# Changing a minibinder against ribosomal protein uL18

The target is large ribosomal subunit protein uL18 from Fokinia.

Target sequence: MINRKRRAARTRVRMKLHNKSNRMRMTVFISNCHIYSQVIDDTSGNVLLAASTLSMKADSSSKPNYSNAACAVRLGQEIAKKCKEASIEKIIFDKGAKRYHGVVKAFAESARSSGLDF

Starting binder: QNYFDKIDKIIKEILYRMRKIQKEKKLSKEEKRRIVKKLIVEEFKKNGFSPNEESQQFQFVLSIILDELQ

The predicted pose of the binder on its target:
């Protein structure tokens, strides 16, 4: 039997979902050479999770640019995995002023396909 | 200069310096955070950015670097 404390907690969560989304915010930032992502709790202002293409390695290619669709797909998978490990499933995707295409779209579609709800 | 152009260099420079320090001694989570913050302040000043630790740009760089270092 769920005790009074658990029942009250579930009711509060349900009420918040009905009134407005209290989802974490997943950002994307695309520099000239890299892609960076964060998952932010706006109520606390804390960054809960982060991932980037900084640790990705290509072969000894002379192309040191990781802000491309293939790397975006890999990063989307990585950030979604981190979210799952932290029990975060529902987020708001914040692409800022960027258009939803190219690298931004590849990242977002990959994160969504890997289990994030947005 | 373009913020997008400078930020990659700033992050990579700080990571390089932190990895050298970590080779020489073991750092606690708190020590890593403290040193990284100092390095961000230095690099931001060098590159014409505000070193305000409460700014979104500062917190962005801090979180990325700490994630890379564990």
């Amino acid at each position: 039997m769920i005790n009074r404390k658990r029942r009250a907690a579930r009711t509060r969560v349900r009420m918040k979902l009905h009134n407005k989304s209290n989802r974490m915010r997943m950002t994307v930032f695309i520099s000239n050479c890299h892609i960076y992502s964060q998952v932010i709790d706006d109520t606390s202002g804390n960054v809960l999770l982060a991932a980037s293409t900084l640790s990705m390695k290509a072969d000894s290619s002379s192309k040191p640019n990781y802000s491309n669709a293939a790397c975006a797909v890999r990063l989307g998978q990585e950030i979604a995995k981190k979210c799952k490990e932290a029990s975060i499933e529902k987020i708001i995707f914040d692409k800022g002023a960027k258009r939803y295409h190219g690298v931004v779209k590849a990242f977002a579609e990959s994160a969504r396909s890997s289990g994030l709800d947005f | 200069q373009n913020y997008f152009d400078k930020i990659d260099k700033i992050i990579k420079e700080i990571l390089y310096r932190m990895r050298k320090i970590q080779k020489e001694k073991k750092l606690s989570k708190e020590e890593k955070r403290r040193i990284v913050k100092k390095l961000i302040v230095e690099e931001f000043k060098k590159n014409g950015f505000s070193p305000n630790e409460e700014s979104q740009q500062f917190q962005f760089v801090l979180s990325i670097i700490l994630d890379e270092l564990q």

All structures and changes in binding here are predictions, not measurements.

## Y3F/F60Y

The predicted effect of Y3F/F60Y on binding is detrimental. In the starting binder, Y3 in helix 1 rests against target F29, and F60 in helix 3 covers target strand residues F29, Y36 and Q38. The changes remove one hydroxyl and add another, possibly where it is costly to bury, but the candidate has no reliable placement to confirm this.

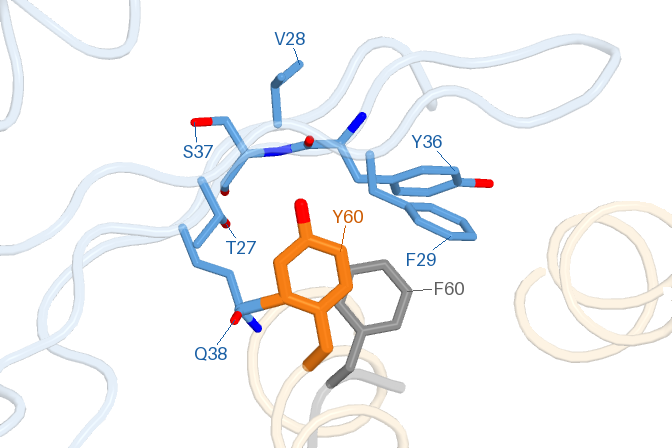
F60Y near target F29, Y36 and Q38, with the old side chain gray, the new one orange and target residues blue. Only one of the repeated predictions is pictured each time, with dashes for its possible hydrogen bonds; the text goes by what most predictions agree on, which may be fewer bonds.

## S63L/D67W

The predicted verdict on S63L/D67W is an impaired binder. In helix 3, S63 hydrogen-bonds to target Q38 and touches V47, while D67 lies against target A50 and forms a salt bridge with K82. Neither new side chain can make those polar interactions, and the docking becomes uncertain.

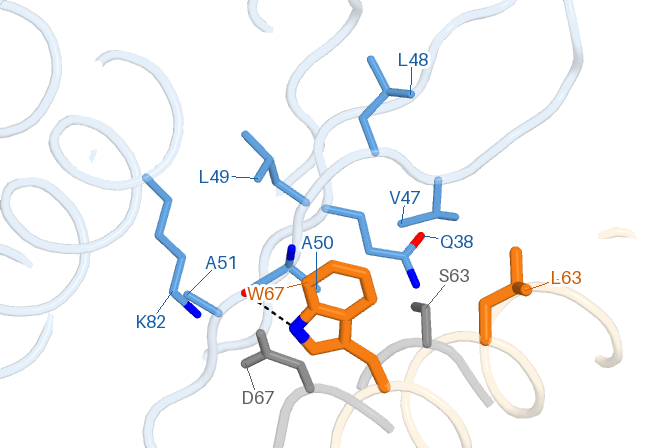
S63L/D67W near target Q38, V47, A50 and K82.

## I7V/D8F

After I7V/D8F, predicted affinity is lower, with no dependable binding mode. In helix 1, I7 contacts target F29, and D8 hydrogen-bonds to target S31, Y36 and the backbone of C33. Valine has less reach, and phenylalanine cannot replace those bonds, so either could contribute.

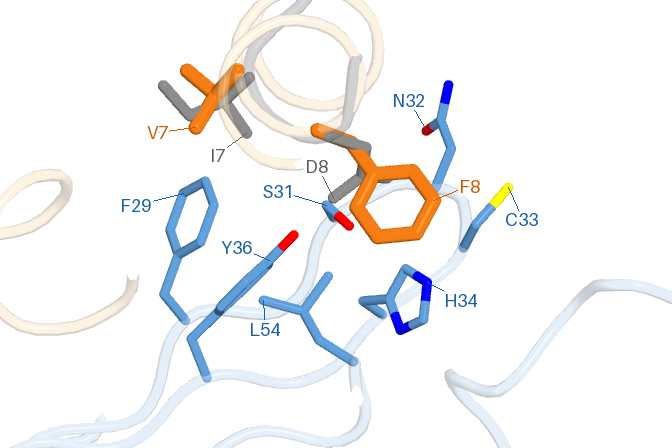
I7V/D8F laid onto the earlier pose, near target F29, S31 and Y36.

## L15F/E68Q

The sequence containing L15F/E68Q is predicted to bind more loosely. Binder L15 only grazes target loop residue L54, while E68 lies against it and hydrogen-bonds to target S52. Added bulk or lost charge could matter, but the modelled complex is too uncertain to say.

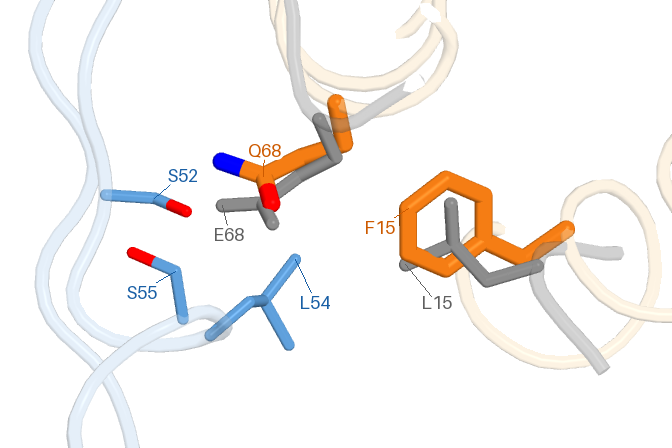
L15F/E68Q near target S52, L54 and S55.

## I64V/D67E

With I64V/D67E in place, predicted binding stays about level. Binder V64 still touches target Y36, and E67 keeps both the target A50 contact and the K82 salt bridge. These helix 3 positions seem to tolerate modest size differences when the chemistry is preserved. The starting binder remains the best design so far.

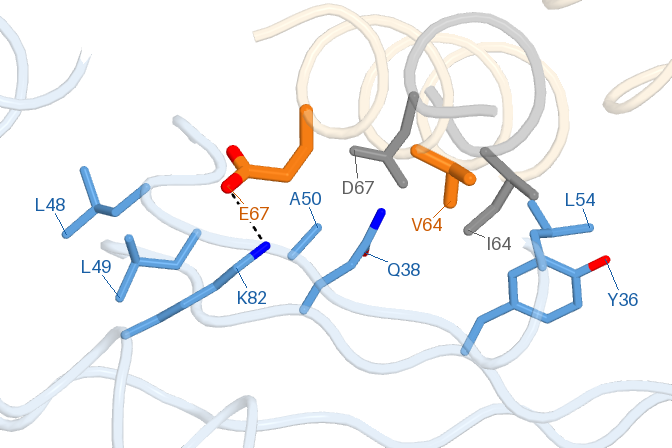
I64V/D67E near target Y36, A50 and K82.

## F4M/K12Q

The computed effect of F4M/K12Q is roughly neutral, and it is not kept. In helix 1, M4 takes over the phenylalanine's contacts with target F29 and S31. Q12 loses the lysine's hydrogen bond to target H34 and only brushes H34 and L54, while binder D8 loses contact with target C33 and H34. Those interactions may be dispensable, or the methionine may compensate.

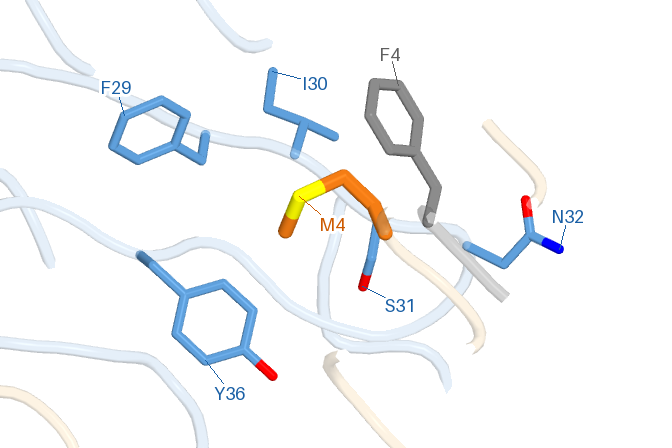
F4M near target F29, S31 and Y36.

## D8K/F60T

For D8K/F60T, the prediction is a badly impaired binder with no trustworthy placement. Lysine reverses the charge of binder D8 and cannot accept hydrogen bonds from target S31 and Y36. Threonine offers much less surface than F60 to target F29 and Y36. Both helices probably lose an anchor.

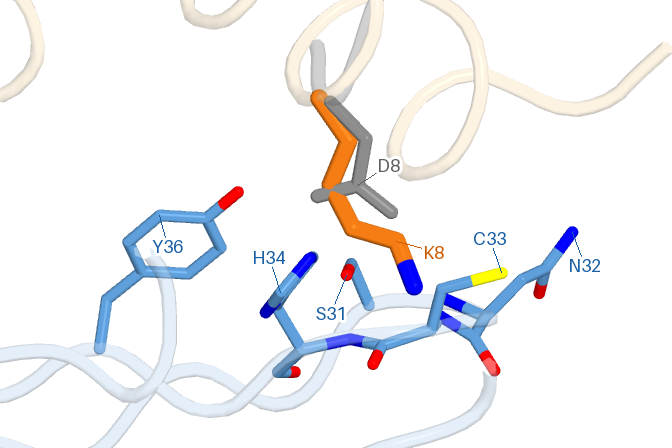
D8K laid onto the earlier pose, near target S31, H34 and Y36.

## Q1N/D5N

After Q1N/D5N, predicted affinity is higher, and this becomes the best design so far. Binder position 1 has no lasting target contact either way. N5, in helix 1, touches and hydrogen-bonds to target loop residue N32 just as the aspartate does. A negative charge is removed, but the contacts do not explain the gain.

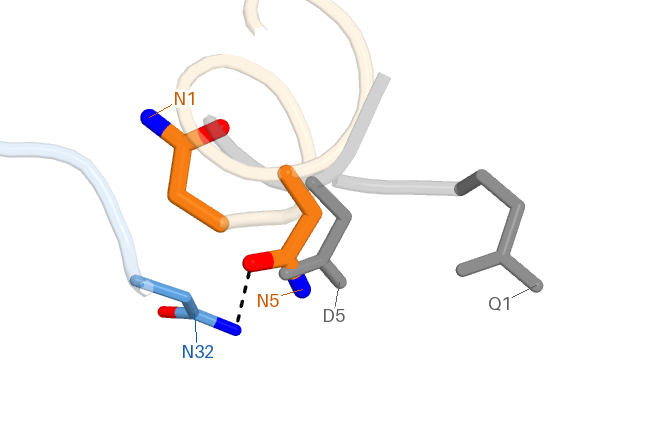
Q1N/D5N with target N32.

## N52K/F60M

The sequence containing N52K/F60M is predicted to bind far more loosely than the Q1N/D5N design. Binder N52 sits in a loop with no stable target contact, whereas F60 covers target F29, Y36 and Q38. The new docking is unreliable, so the added charge and the lost ring cannot be told apart.

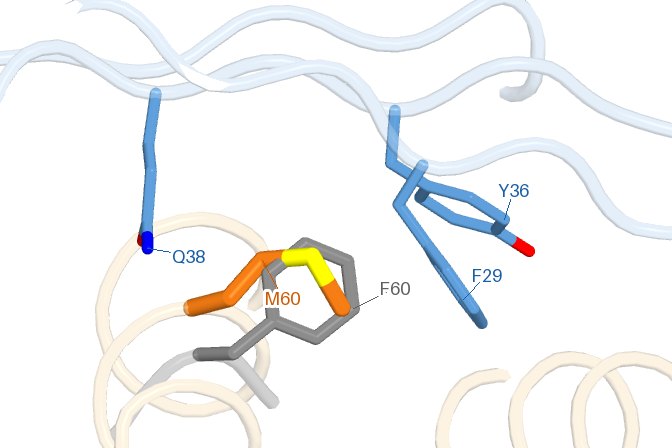
F60M near target F29, Y36 and Q38.

## K12Y/S63D

With K12Y/S63D in place, predicted binding falls sharply and the placement becomes doubtful. Binder K12, which now leans on target L54, gives way to a bulky ring. Replacing S63, which bonds to target Q38, puts a charge beside nonpolar target V47, plausibly at a cost in shedding water.

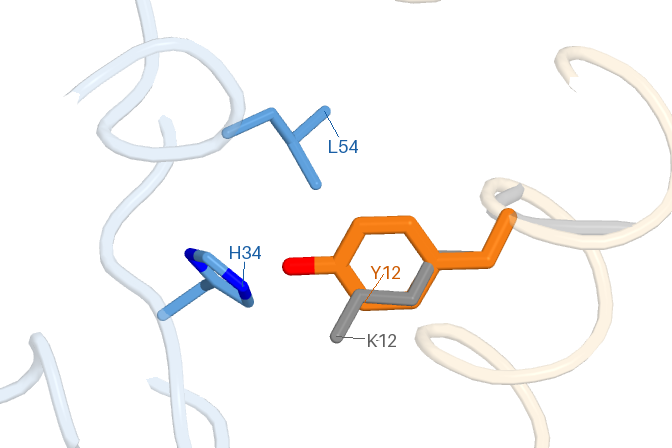
K12Y laid onto the earlier pose, near target H34 and L54.

## F4M/F60M

The modelled effect of F4M/F60M is detrimental. Binder position 4 trades target F29 for Y36 while keeping S31, and position 60 loses Y36 but keeps F29 and Q38. Binder N5 gains a bond to the target N32 backbone, and D8 loses its bond to C33. Removing both rings may loosen the fit around the target's aromatics in this setting.

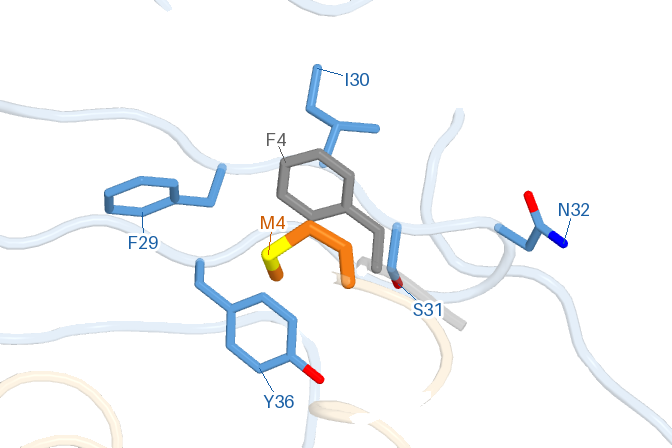
F4M near target F29, S31 and Y36.

## I7Q/E68Y

I7Q/E68Y earns a predicted verdict of greatly impaired binder. Binder I7, now only skimming target S31, turns polar. E68, which bonds to target S52 and touches L54, becomes large and uncharged. With no credible binding mode, the cause stays open.

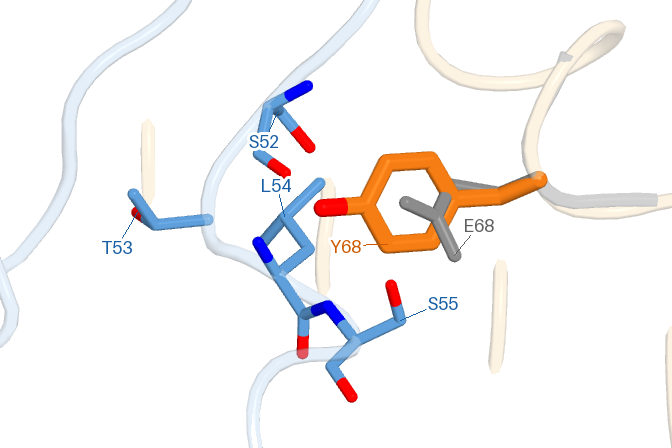
E68Y laid onto the earlier pose, near target S52, L54 and S55.

## F60M/S63L

After F60M/S63L, predicted affinity is much higher, making this the best design so far. Binder L63 gives up the serine's hydrogen bond to target Q38 but spreads across V47, L49 and A50, a nonpolar patch well suited to leucine. M60 keeps target Y36 and Q38 and leaves F29.

The binder also shifts. Its F4 and I7 reach target Y36, and N5 now bonds to the backbone of target N32. D8 loses its bond to target C33, and D67 leaves A50. Both changes appear earlier in losing pairs, so context seems to matter: a flexible methionine may let the leucine settle, though neither is tested alone.

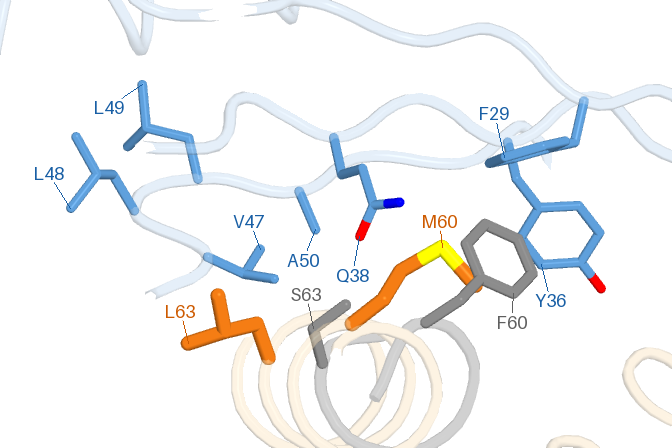
F60M/S63L near target Y36, Q38, V47, L49 and A50.

## N1E/D8E

The sequence containing N1E/D8E is expected to bind much more loosely than the best design so far. Binder position 1 loses a faint contact with target I30. E8 keeps the aspartate's bonds to target S31 and Y36, yet binder I7 and I11 lose Y36, and K12 loses target L54. The longer acid may be propping helix 1 away from the surface.

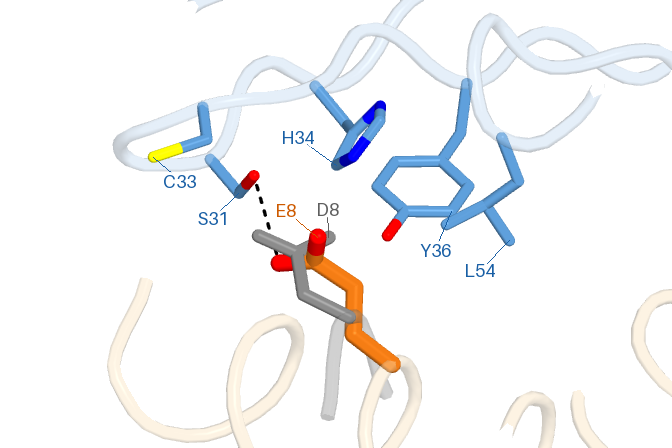
D8E near target S31, H34 and Y36.

## F4M/I11A

With F4M/I11A in place, predicted binding rises, and both changes are carried forward. Binder M4 keeps the phenylalanine's contacts with target F29, S31 and Y36. Where I11 presses on target Y36 and L54, alanine only brushes L54. Less bulk may help helix 1 sit comfortably, but the contacts offer no clear explanation, and F4M brings no gain in its earlier pairings.

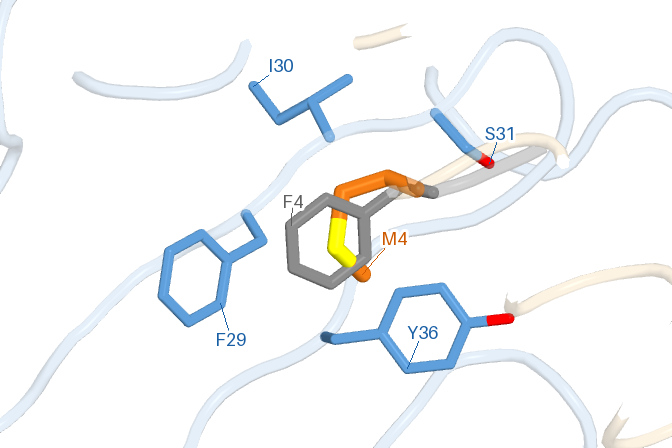
F4M near target F29, S31 and Y36.

## E30A/F49I

The predicted effect of E30A/F49I is about neutral, and it is not kept. Binder position 30 is in helix 2 and position 49 is in a loop. Neither engages the target steadily before or after, which fits the outcome.

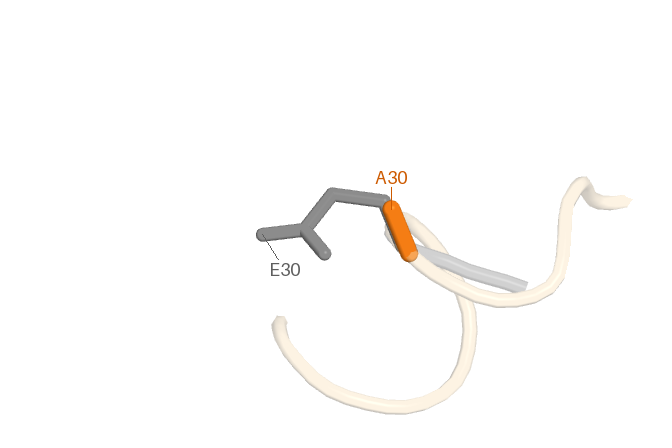
E30A, with no target residue close enough to draw.

## I7F/Q59R

The computed verdict on I7F/Q59R is a severely impaired binder. Q59, in helix 3, hydrogen-bonds to the backbone of target G45 and V47 and lies against N46 and V47. Arginine keeps only the V47 contact, perhaps because it is longer and its side chain cannot accept a hydrogen bond.

Binder F7 still touches target Y36, but the surroundings rearrange. A11 and L15 take over target L54 from K12, Q56 loses target I40, and I64 loses Y36. The larger ring could therefore share the blame.

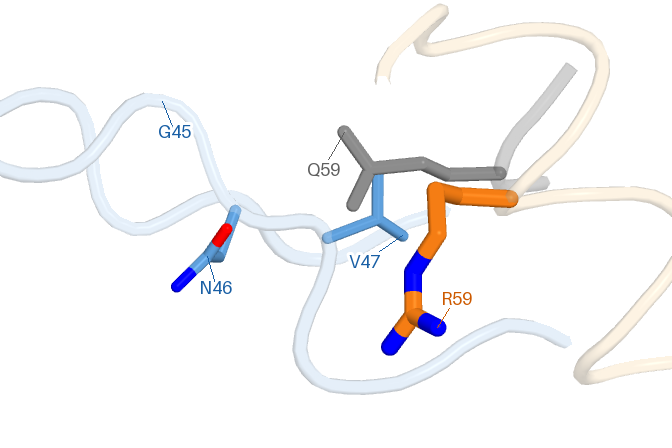
Q59R near target G45, N46 and V47.

## D8N/L63M

After D8N/L63M, predicted affinity is far lower, with no convincing placement. Asparagine removes the charge with which binder D8 engages target S31 and Y36. Methionine replaces the branched L63 on target V47, L49 and A50. Both look conservative, but either may disturb a close fit.

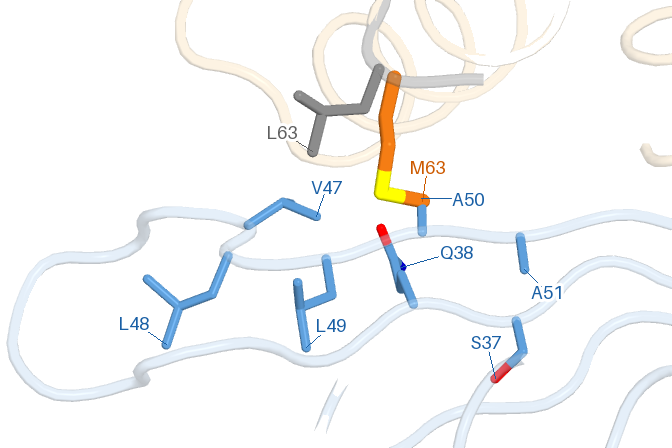
D8N/L63M laid onto the earlier pose, showing position 63 near target V47, L49 and A50.

## What the predictions favor

The best design overall carries Q1N/F4M/D5N/I11A/F60M/S63L. It has a confidently modelled interface and is predicted to bind far better than the start.

Final binder: NNYMNKIDKIAKEILYRMRKIQKEKKLSKEEKRRIVKKLIVEEFKKNGFSPNEESQQFQMVLLIILDELQ

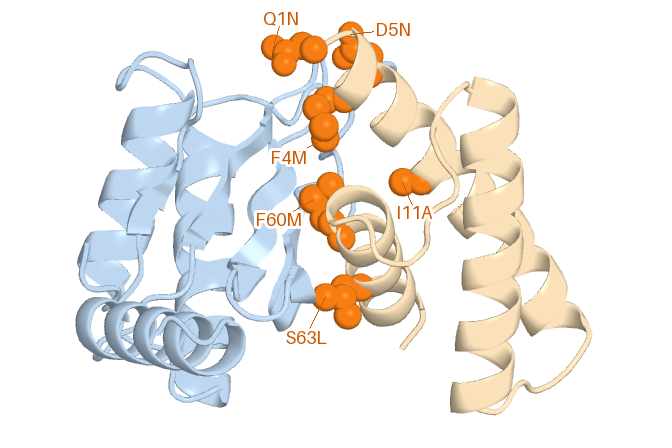
The final complex, with the target pale blue, the binder pale orange and side chains that differ from the start as orange spheres.

The predictions favor nonpolar side chains from helices 1 and 3 across the target's strands. Binder M4, I7, M60 and I64 surround target Y36, with M4 and M60 also reaching F29. Leucine at binder position 63, paired with M60, suits target V47, L49 and A50. Alanine is enough at binder position 11 alongside M4.

Around that core, the favored polar residues are a short acid at binder position 8 for target S31 and Y36, asparagine at 5 for target N32, and glutamine at 59 for the target G45 and V47 backbone. An acid at binder position 67 pairs with target K82, although the like charge of target E78 is close by. Binder E68 ends up bonding to the target S55 backbone.

Avoid replacing binder D8, I7 or E68, since every candidate that does so is predicted to bind worse. Be wary too of aspartate at 63, tryptophan at 67 and arginine at 59. All these changes come in pairs, so the warnings are inferences, and a side chain disfavored with one partner may be favored with another.